# Mutating a minibinder against a putative bacterial metal-dependent hydrolase

Target, a putative metal-dependent hydrolase from bacteria: MADDLRYPTGRFVPPSSWTDAATAESRAAIAALPAALRRAVDGLDDRQLDTPYRDDGWTVRQVVHHVLDSHVNAYCRFKLAMTEDEPTIKPYQEARWAELPDGRTGSVEPSLDALEGLHVRWCRFLDGMSTSDWDRGFHHPEHGELIPLGRTIAMYAWHGRHHVGHITALRDREGWK

Starting binder: SLYDELREILEEYKDDPDALEEALEAFREKVDDENPDGGDDAQLLTMYIGDAMVKVLRLRAAR

Structure prediction before any mutation:
Amino acid sequence: MADDLRYPTGRFVPPSSWTDAATAESRAAIAALPAALRRAVDGLDDRQLDTPYRDDGWTVRQVVHHVLDSHVNAYCRFKLAMTEDEPTIKPYQEARWAELPDGRTGSVEPSLDALEGLHVRWCRFLDGMSTSDWDRGFHHPEHGELIPLGRTIAMYAWHGRHHVGHITALRDREGWK
Amino acid sequence: SLYDELREILEEYKDDPDALEEALEAFREKVDDENPDGGDDAQLLTMYIGDAMVKVLRLRAAR
């Protein structure tokens, strides 16, 4: 029941298949994310940035830095999957990364700027993928099966909306304009 | 690990699609509870749960 604050845009529902239309929708969401995140934090002061989006949750500041950390990893995983035969990726300790000083207390502007540049490059890369390339993928080292890129792009489209939703829902609850 | 737990669920309920579905739904709730911010690496595990739900559909269609 406390899941409304955790999932403001609903849980990710992994697709079992993907069409060119579906991947194009996800690609459009990827392209829109950096501007949406910048808008979500626009005008917030340090006190507001350091407000958790839910009790015991990440602060807005941590959410912004997490989105950059996450999408840097995603960018690398896409390129590994396109250049290697079903590579194994290294998962990262996202909660521990969020507690490092640069994520906990750092200014959001470098992460917002970096995310904009990263997503321009990521989208250029995605535009070069053929229909069959979406069946390529990577493995989790815990011996999981292949994770296809077609499912992965849907997850990151959701992921961006998910974390923007953490911030915008908090702004609405607090009445921050 | 949560990955070990998923493997155990799949093995235990491999021939019973209704029990498998129930166990997978309960497991998804556990994953969400242990990963409350919904970060991207936690969602890799939900993708494997999604694969398992496709097996439920296939077992039912074969009946």

All structures and binding effects described here are computed rather than measured.

## Y3N+D37Y+L44A

What happens when the binder changes Tyr3, hydrogen-bonded to the target's His140, loop residue Asp37, paired with target Arg54 and Tyr53, and Leu44, resting on target Phe138 and Ile147?

The predicted effect is strongly negative, so the start remains the working design. No reliable bound arrangement emerges, perhaps because three anchors go at once.

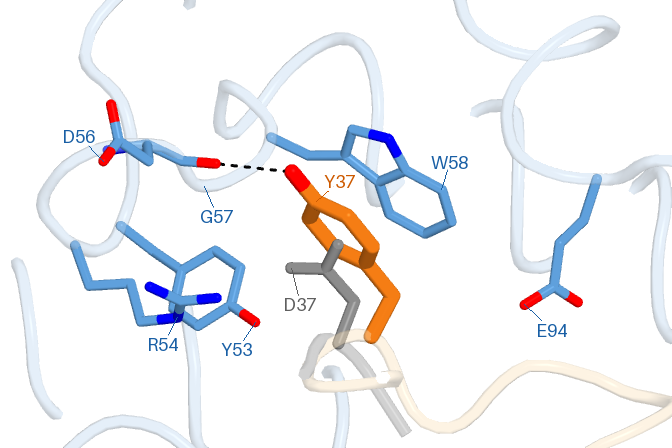
D37Y near target Tyr53, Arg54 and Trp58, with the old side chain gray, the new one orange and the target blue. In every panel, a dashed line is a polar contact in that particular model; a bond that most other predictions lack is treated as absent in the text.

## Q43E+M47I+Y48A

How much do three residues of the binder's third helix matter? Gln43 and Met47 share the target's Phe12 and Met155, while Tyr48 hydrogen-bonds to the target backbone at His140 and Glu145.

Changing them has a negative predicted effect. Glu43 loses Phe12, Ile47 loses Met155, and Ala48 reaches only target His143, suggesting a looser fit.

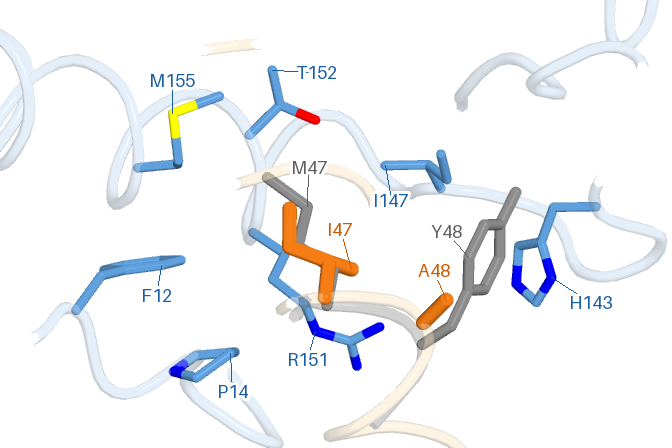
M47I+Y48A near target Phe12, His143, Ile147 and Met155.

## Y3R+Y48I+D51L

What if the binder replaces Tyr3 and Tyr48, both bonded to target His140, along with Asp51, which forms a salt bridge with target Arg151?

The predicted effect is large and negative. Both His140 bonds vanish, although Arg3 finds the backbone of target Pro141. Leu51 touches Arg151 but cannot balance its charge, a plausible further cost.

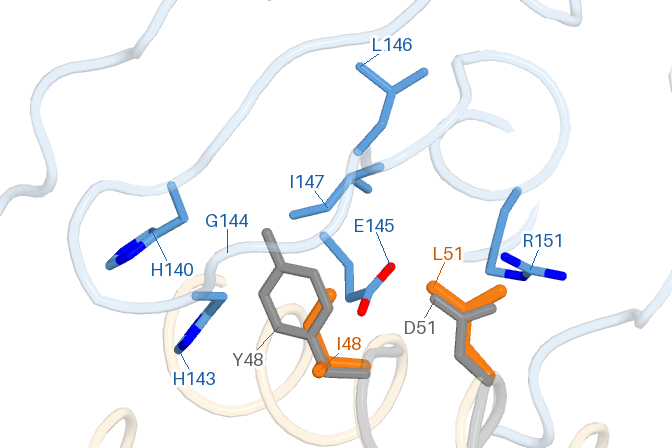
Y48I+D51L near target His140, Glu145, Ile147 and Arg151.

## R7L+K55R

Binder Arg7 hydrogen-bonds to the backbone of target Glu142, while binder Lys55 has no lasting partner. What does changing both do?

The pair has a negative predicted effect. Neither new residue holds a contact, and leucine's inability to replace the side-chain hydrogen bond may be responsible.

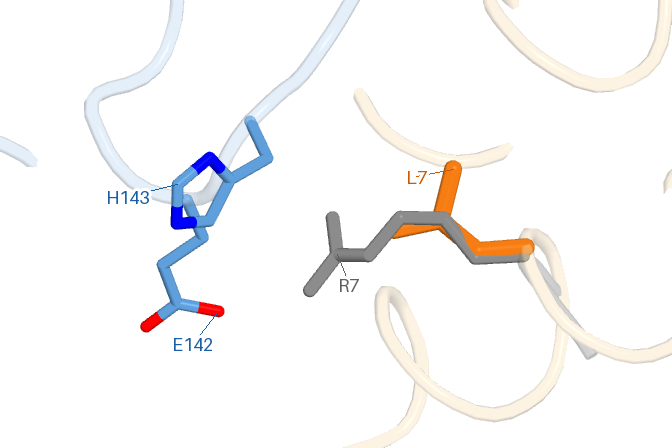
R7L near target Glu142 and His143.

## D41Q+L44F+G50H

In the binder's third helix, Asp41 pairs with target Arg77, Leu44 lies on target Phe138 and Ile147, and Gly50 has no steady contact. How does replacing them turn out?

The predicted effect is positive, and this mutant becomes the working design. Gln41 gives up the salt bridge but lies against target Glu94 without bringing a like charge. Phe44 additionally reaches target His140 and Met155, and His50 bonds to the backbone of target Pro14. Broader packing may outweigh the lost polar bonds, though no single mutation can be credited.

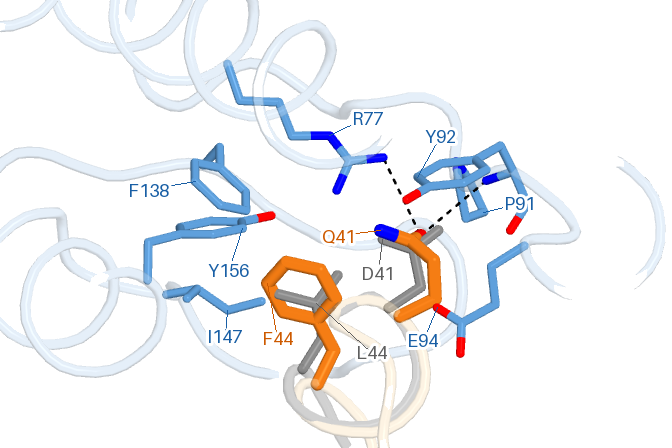
D41Q+L44F near target Arg77, Glu94, Phe138 and Ile147.

## D37E+D40P+Y48F

Binder Asp37 pairs with target Arg54; Asp40 bonds to target Ser70, Tyr92 and Tyr156, close to acidic Glu94; Tyr48 now touches only target His143. What comes of changing all three?

Together they give a positive predicted effect and are carried forward. Glu37 preserves the salt bridge, and Phe48 adds target Glu145 and Ile147. Pro40 sacrifices hydrogen bonds but still fits against target Ser70, Met155, Tyr156 and His159. Removing a charge beside Glu94 may help, and proline often suits the start of a helix, where this one sits.

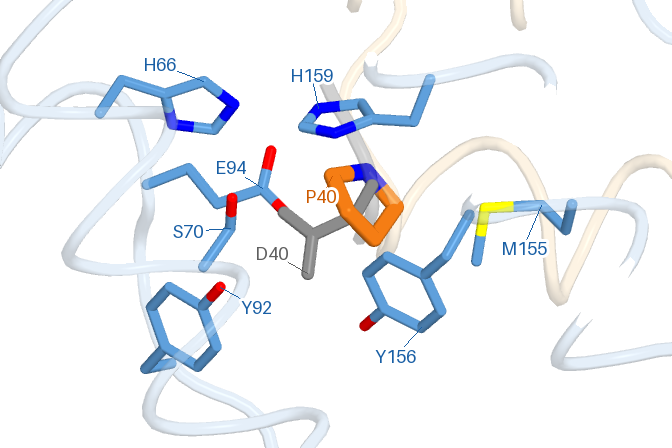
D40P near target Ser70, Glu94, Met155, Tyr156 and His159.

## Q41D+M47I+F48V

What if binder Gln41, beside target Glu94, returns to aspartate, while Met47 and Phe48, both on target Ile147, become branched residues?

Here the predicted effect is negative. Asp41 regains the target's Arg77 but puts like charges together at Glu94. Neither Ile47 nor Val48 reaches Ile147, so the restored salt bridge apparently cannot cover the losses.

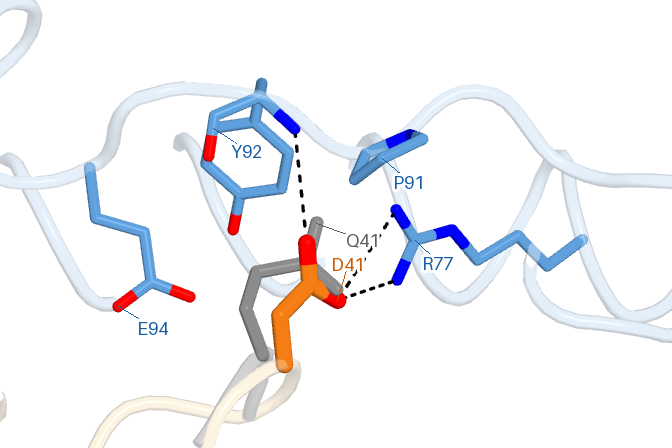
Q41D near target Arg77, Pro91, Tyr92 and Glu94.

## Q41W+Q43R

How do larger residues fare in place of binder Gln41, against target Pro91, Tyr92 and Glu94, and Gln43, against target Met155 and Trp158?

The predicted effect is sharply negative. Arg43 gains a hydrogen bond to target Tyr7, but Trp41 shifts toward target Ile89 and His140 and loses the backbone bond to Glu94. Its ring may be too bulky for the original site.

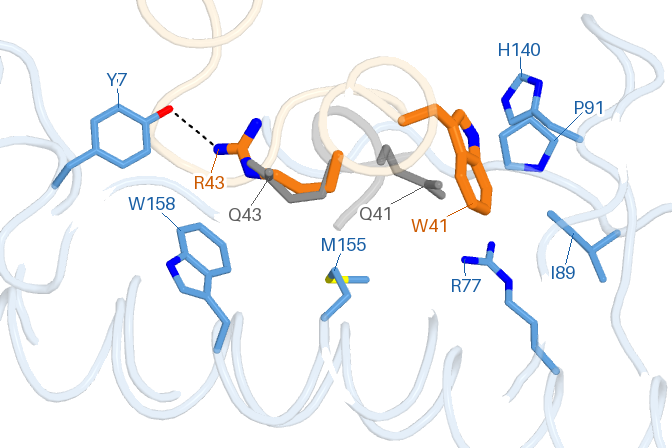
Q41W+Q43R near target Tyr7, Ile89, His140 and Trp158.

## P40I+Q41E+F44N

Binder Pro40 touches target Ser70 and Tyr156, Gln41 borders target Glu94, and Phe44 covers target Phe138, Ile147 and Met155. What follows from replacing them?

A negative effect is predicted. Ile40 loses Ser70, Glu41 pairs with target Arg77 but brings its charge near Glu94, and Asn44 only grazes its neighbors. A small polar group probably suits that hydrophobic patch poorly.

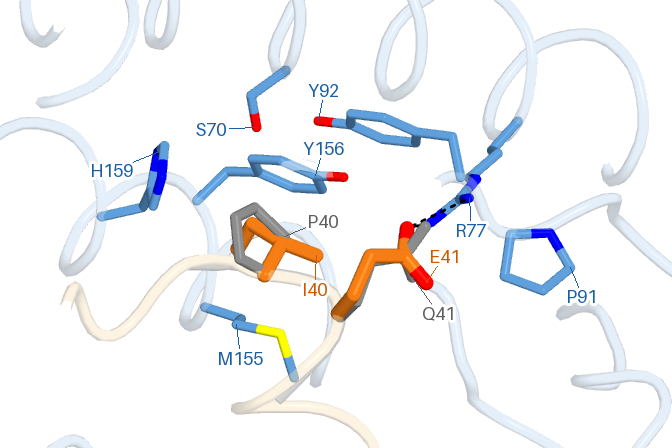
P40I+Q41E near target Ser70, Arg77, Tyr92 and Tyr156.

## Y3N+E37Y+G39K

What about changing binder Tyr3, on target His140, Glu142 and His143, plus Glu37, paired with target Arg54, and Gly39, which skims target His66?

The predicted effect is strongly negative, with no dependable placement of the binder. The other mutant with Asn3 and Tyr37 behaved likewise, casting suspicion on those mutations without separating them.

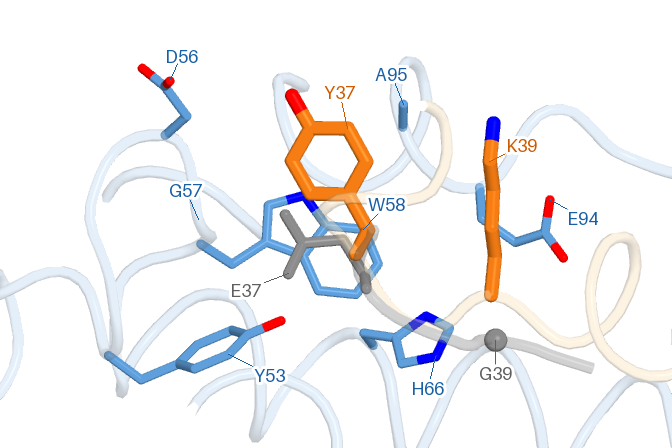
E37Y+G39K near target Tyr53, Trp58, His66 and Glu94.

## R28S+Q41W+F44A

Binder Arg28, in the second helix, sits near the like-charged target Arg11; Gln41 meets target Glu94, and Phe44 meets target Phe138 and Ile147. How does this trio respond?

The mutant shows a large negative predicted effect. Ser28 has no steady partner, Trp41 moves to target His140 and Glu142, and Ala44 scarcely reaches Ile147. Lost packing likely outweighs any relief from repulsion.

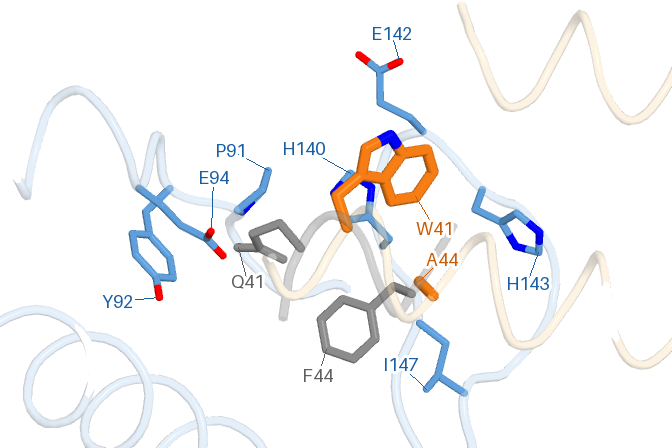
Q41W+F44A near target Glu94, His140, Glu142 and Ile147.

## E37L+G38F+F48Y

What happens on replacing binder Glu37, bonded to target Tyr53 and Arg54, Gly38, lightly touching target Tyr7, and Phe48, on target His143, Glu145 and Ile147?

The effect is predicted to be heavily negative. Phe38 rests against target Arg6 and Tyr7, but Leu37 loses both polar partners and Tyr48 keeps only His143. Added hydrophobic bulk seems a poor substitute for the loop's acid.

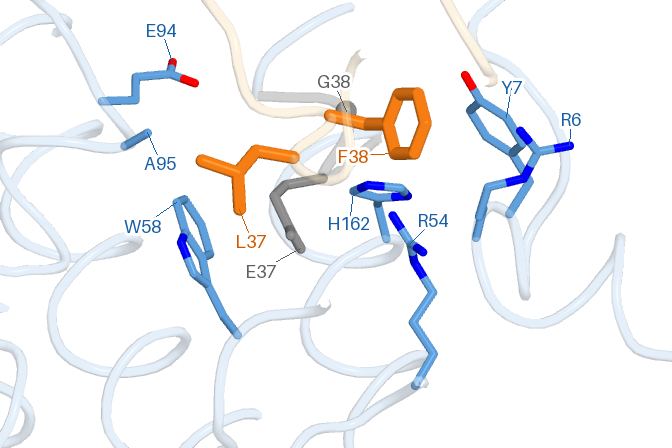
E37L+G38F near target Arg6, Tyr7, Arg54 and Trp58.

## Y3Q+P40M+F48M

What do flexible side chains do in place of three binder rings: Tyr3 on target His140 and His143, Pro40 on target Ser70, and Phe48 on target Glu145 and Ile147?

Their predicted effect is strongly negative. Gln3 hydrogen-bonds to target Glu142, but all the contacts named above disappear. The rings probably fit these surfaces more closely.

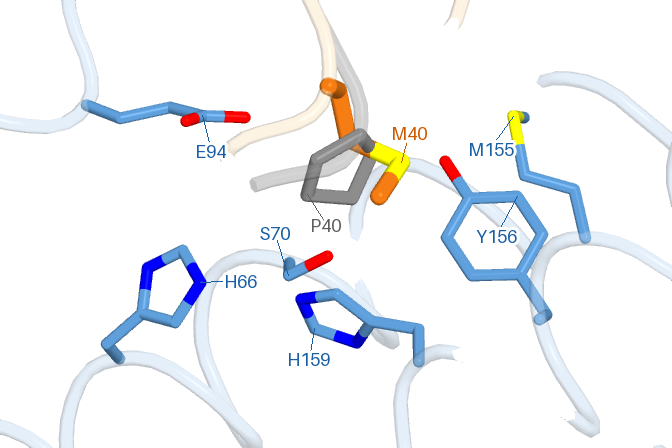
P40M near target Ser70, Met155, Tyr156 and His159.

## R28D+G39N

What if binder Arg28, near target Arg11, reverses its charge while Gly39, skimming target His66 and Glu94, gains a side chain?

The predicted effect comes out negative. Asp28 finds no steady partner. Asn39 bonds to target His66 and His163, yet the neighboring binder residues Pro36 and Pro40 lose target Arg54 and Ser70, respectively. The loop may need glycine's small size or flexibility.

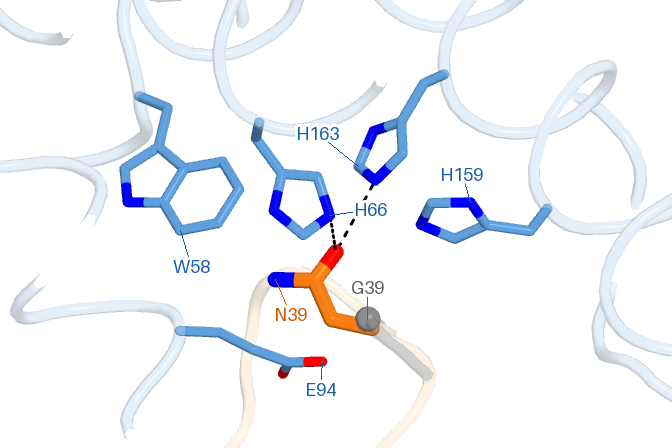
G39N near target Trp58, His66, Glu94 and His163.

## E29M+P36I+E37W

Binder Glu29 pairs with target Arg11, Pro36 leans on target Arg54, and Glu37 pairs with that same arginine. How do hydrophobic replacements fare?

A large negative effect is predicted. Met29 holds no contact, Ile36 just brushes Arg54, and Trp37 touches only target Ala95. Losing both salt bridges is a likely cause.

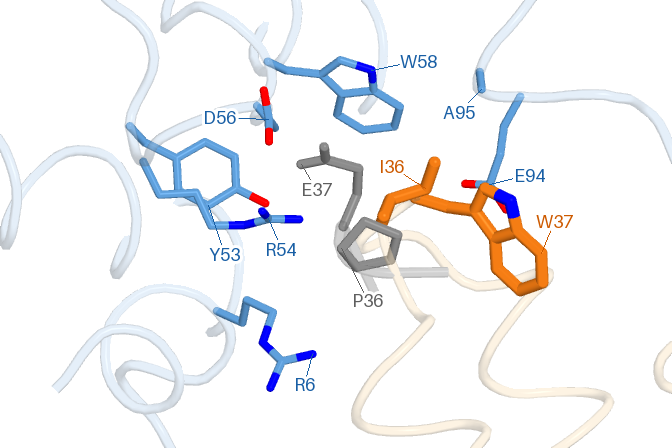
P36I+E37W near target Tyr53, Arg54, Trp58 and Ala95.

## D4A+N35F

Binder Asp4, in the first helix, lies near the like-charged target Glu142, and loop residue Asn35 grazes target Tyr7. What does changing them bring?

The predicted effect is positive, and both mutations are kept. Neither new residue has a steady target contact, but binder Gln41 gains bonds to the target backbone at Tyr92 and Glu94, while some contacts with target Arg6, Tyr7 and Arg54 fade. Reduced repulsion may help; the contacts do not explain Phe35's role.

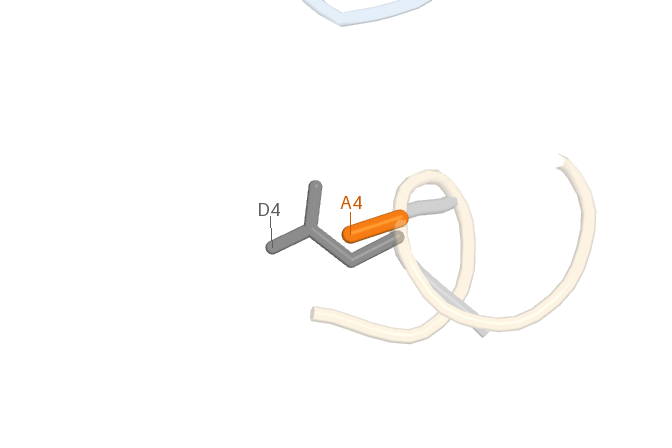
D4A, with no target residue close enough to be drawn.

## What does this target want from a binder?

The best design overall carries D4A+N35F+D37E+D40P+D41Q+L44F+Y48F+G50H and is predicted to bind far better than the start, with a confidently modelled interface.

Final binder: SLYAELREILEEYKDDPDALEEALEAFREKVDDEFPEGGPQAQFLTMFIHDAMVKVLRLRAAR

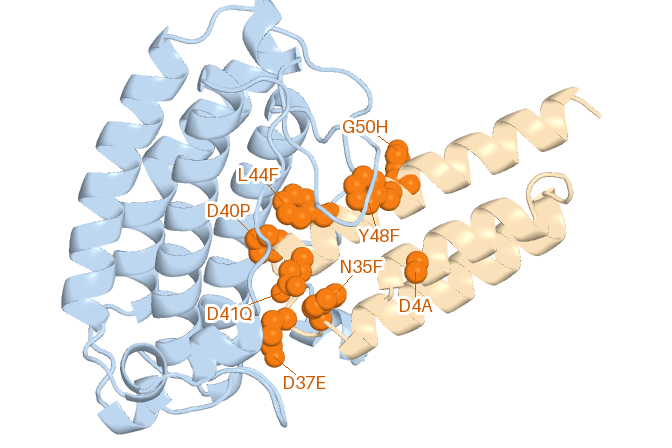
The final complex, with the target pale blue, the binder pale orange and side chains that differ from the start as orange spheres.

Since mutations came in groups, preferences at single positions are inferences. The predictions favor a hydrophobic face on the binder's third helix: Pro40 against target Ser70 and Tyr156, and Phe44, Met47 and Phe48 around target Ile147. Neutral, polar Gln41 and Gln43 suit the target's Glu94 and Trp158 regions, respectively, while His50 covers target Pro14.

Around this face, the predictions favor acids at binder positions 32, 37 and 51, facing target Arg11, Arg54 and Arg151, with binder Tyr3 and Arg7 holding the target's loop around Glu142. They disfavor hydrophobic or aromatic residues at binder position 37, replacing the loop glycines, tryptophan at 41, small side chains at 44 or 48, and acids beside the target's Glu94 or Glu142.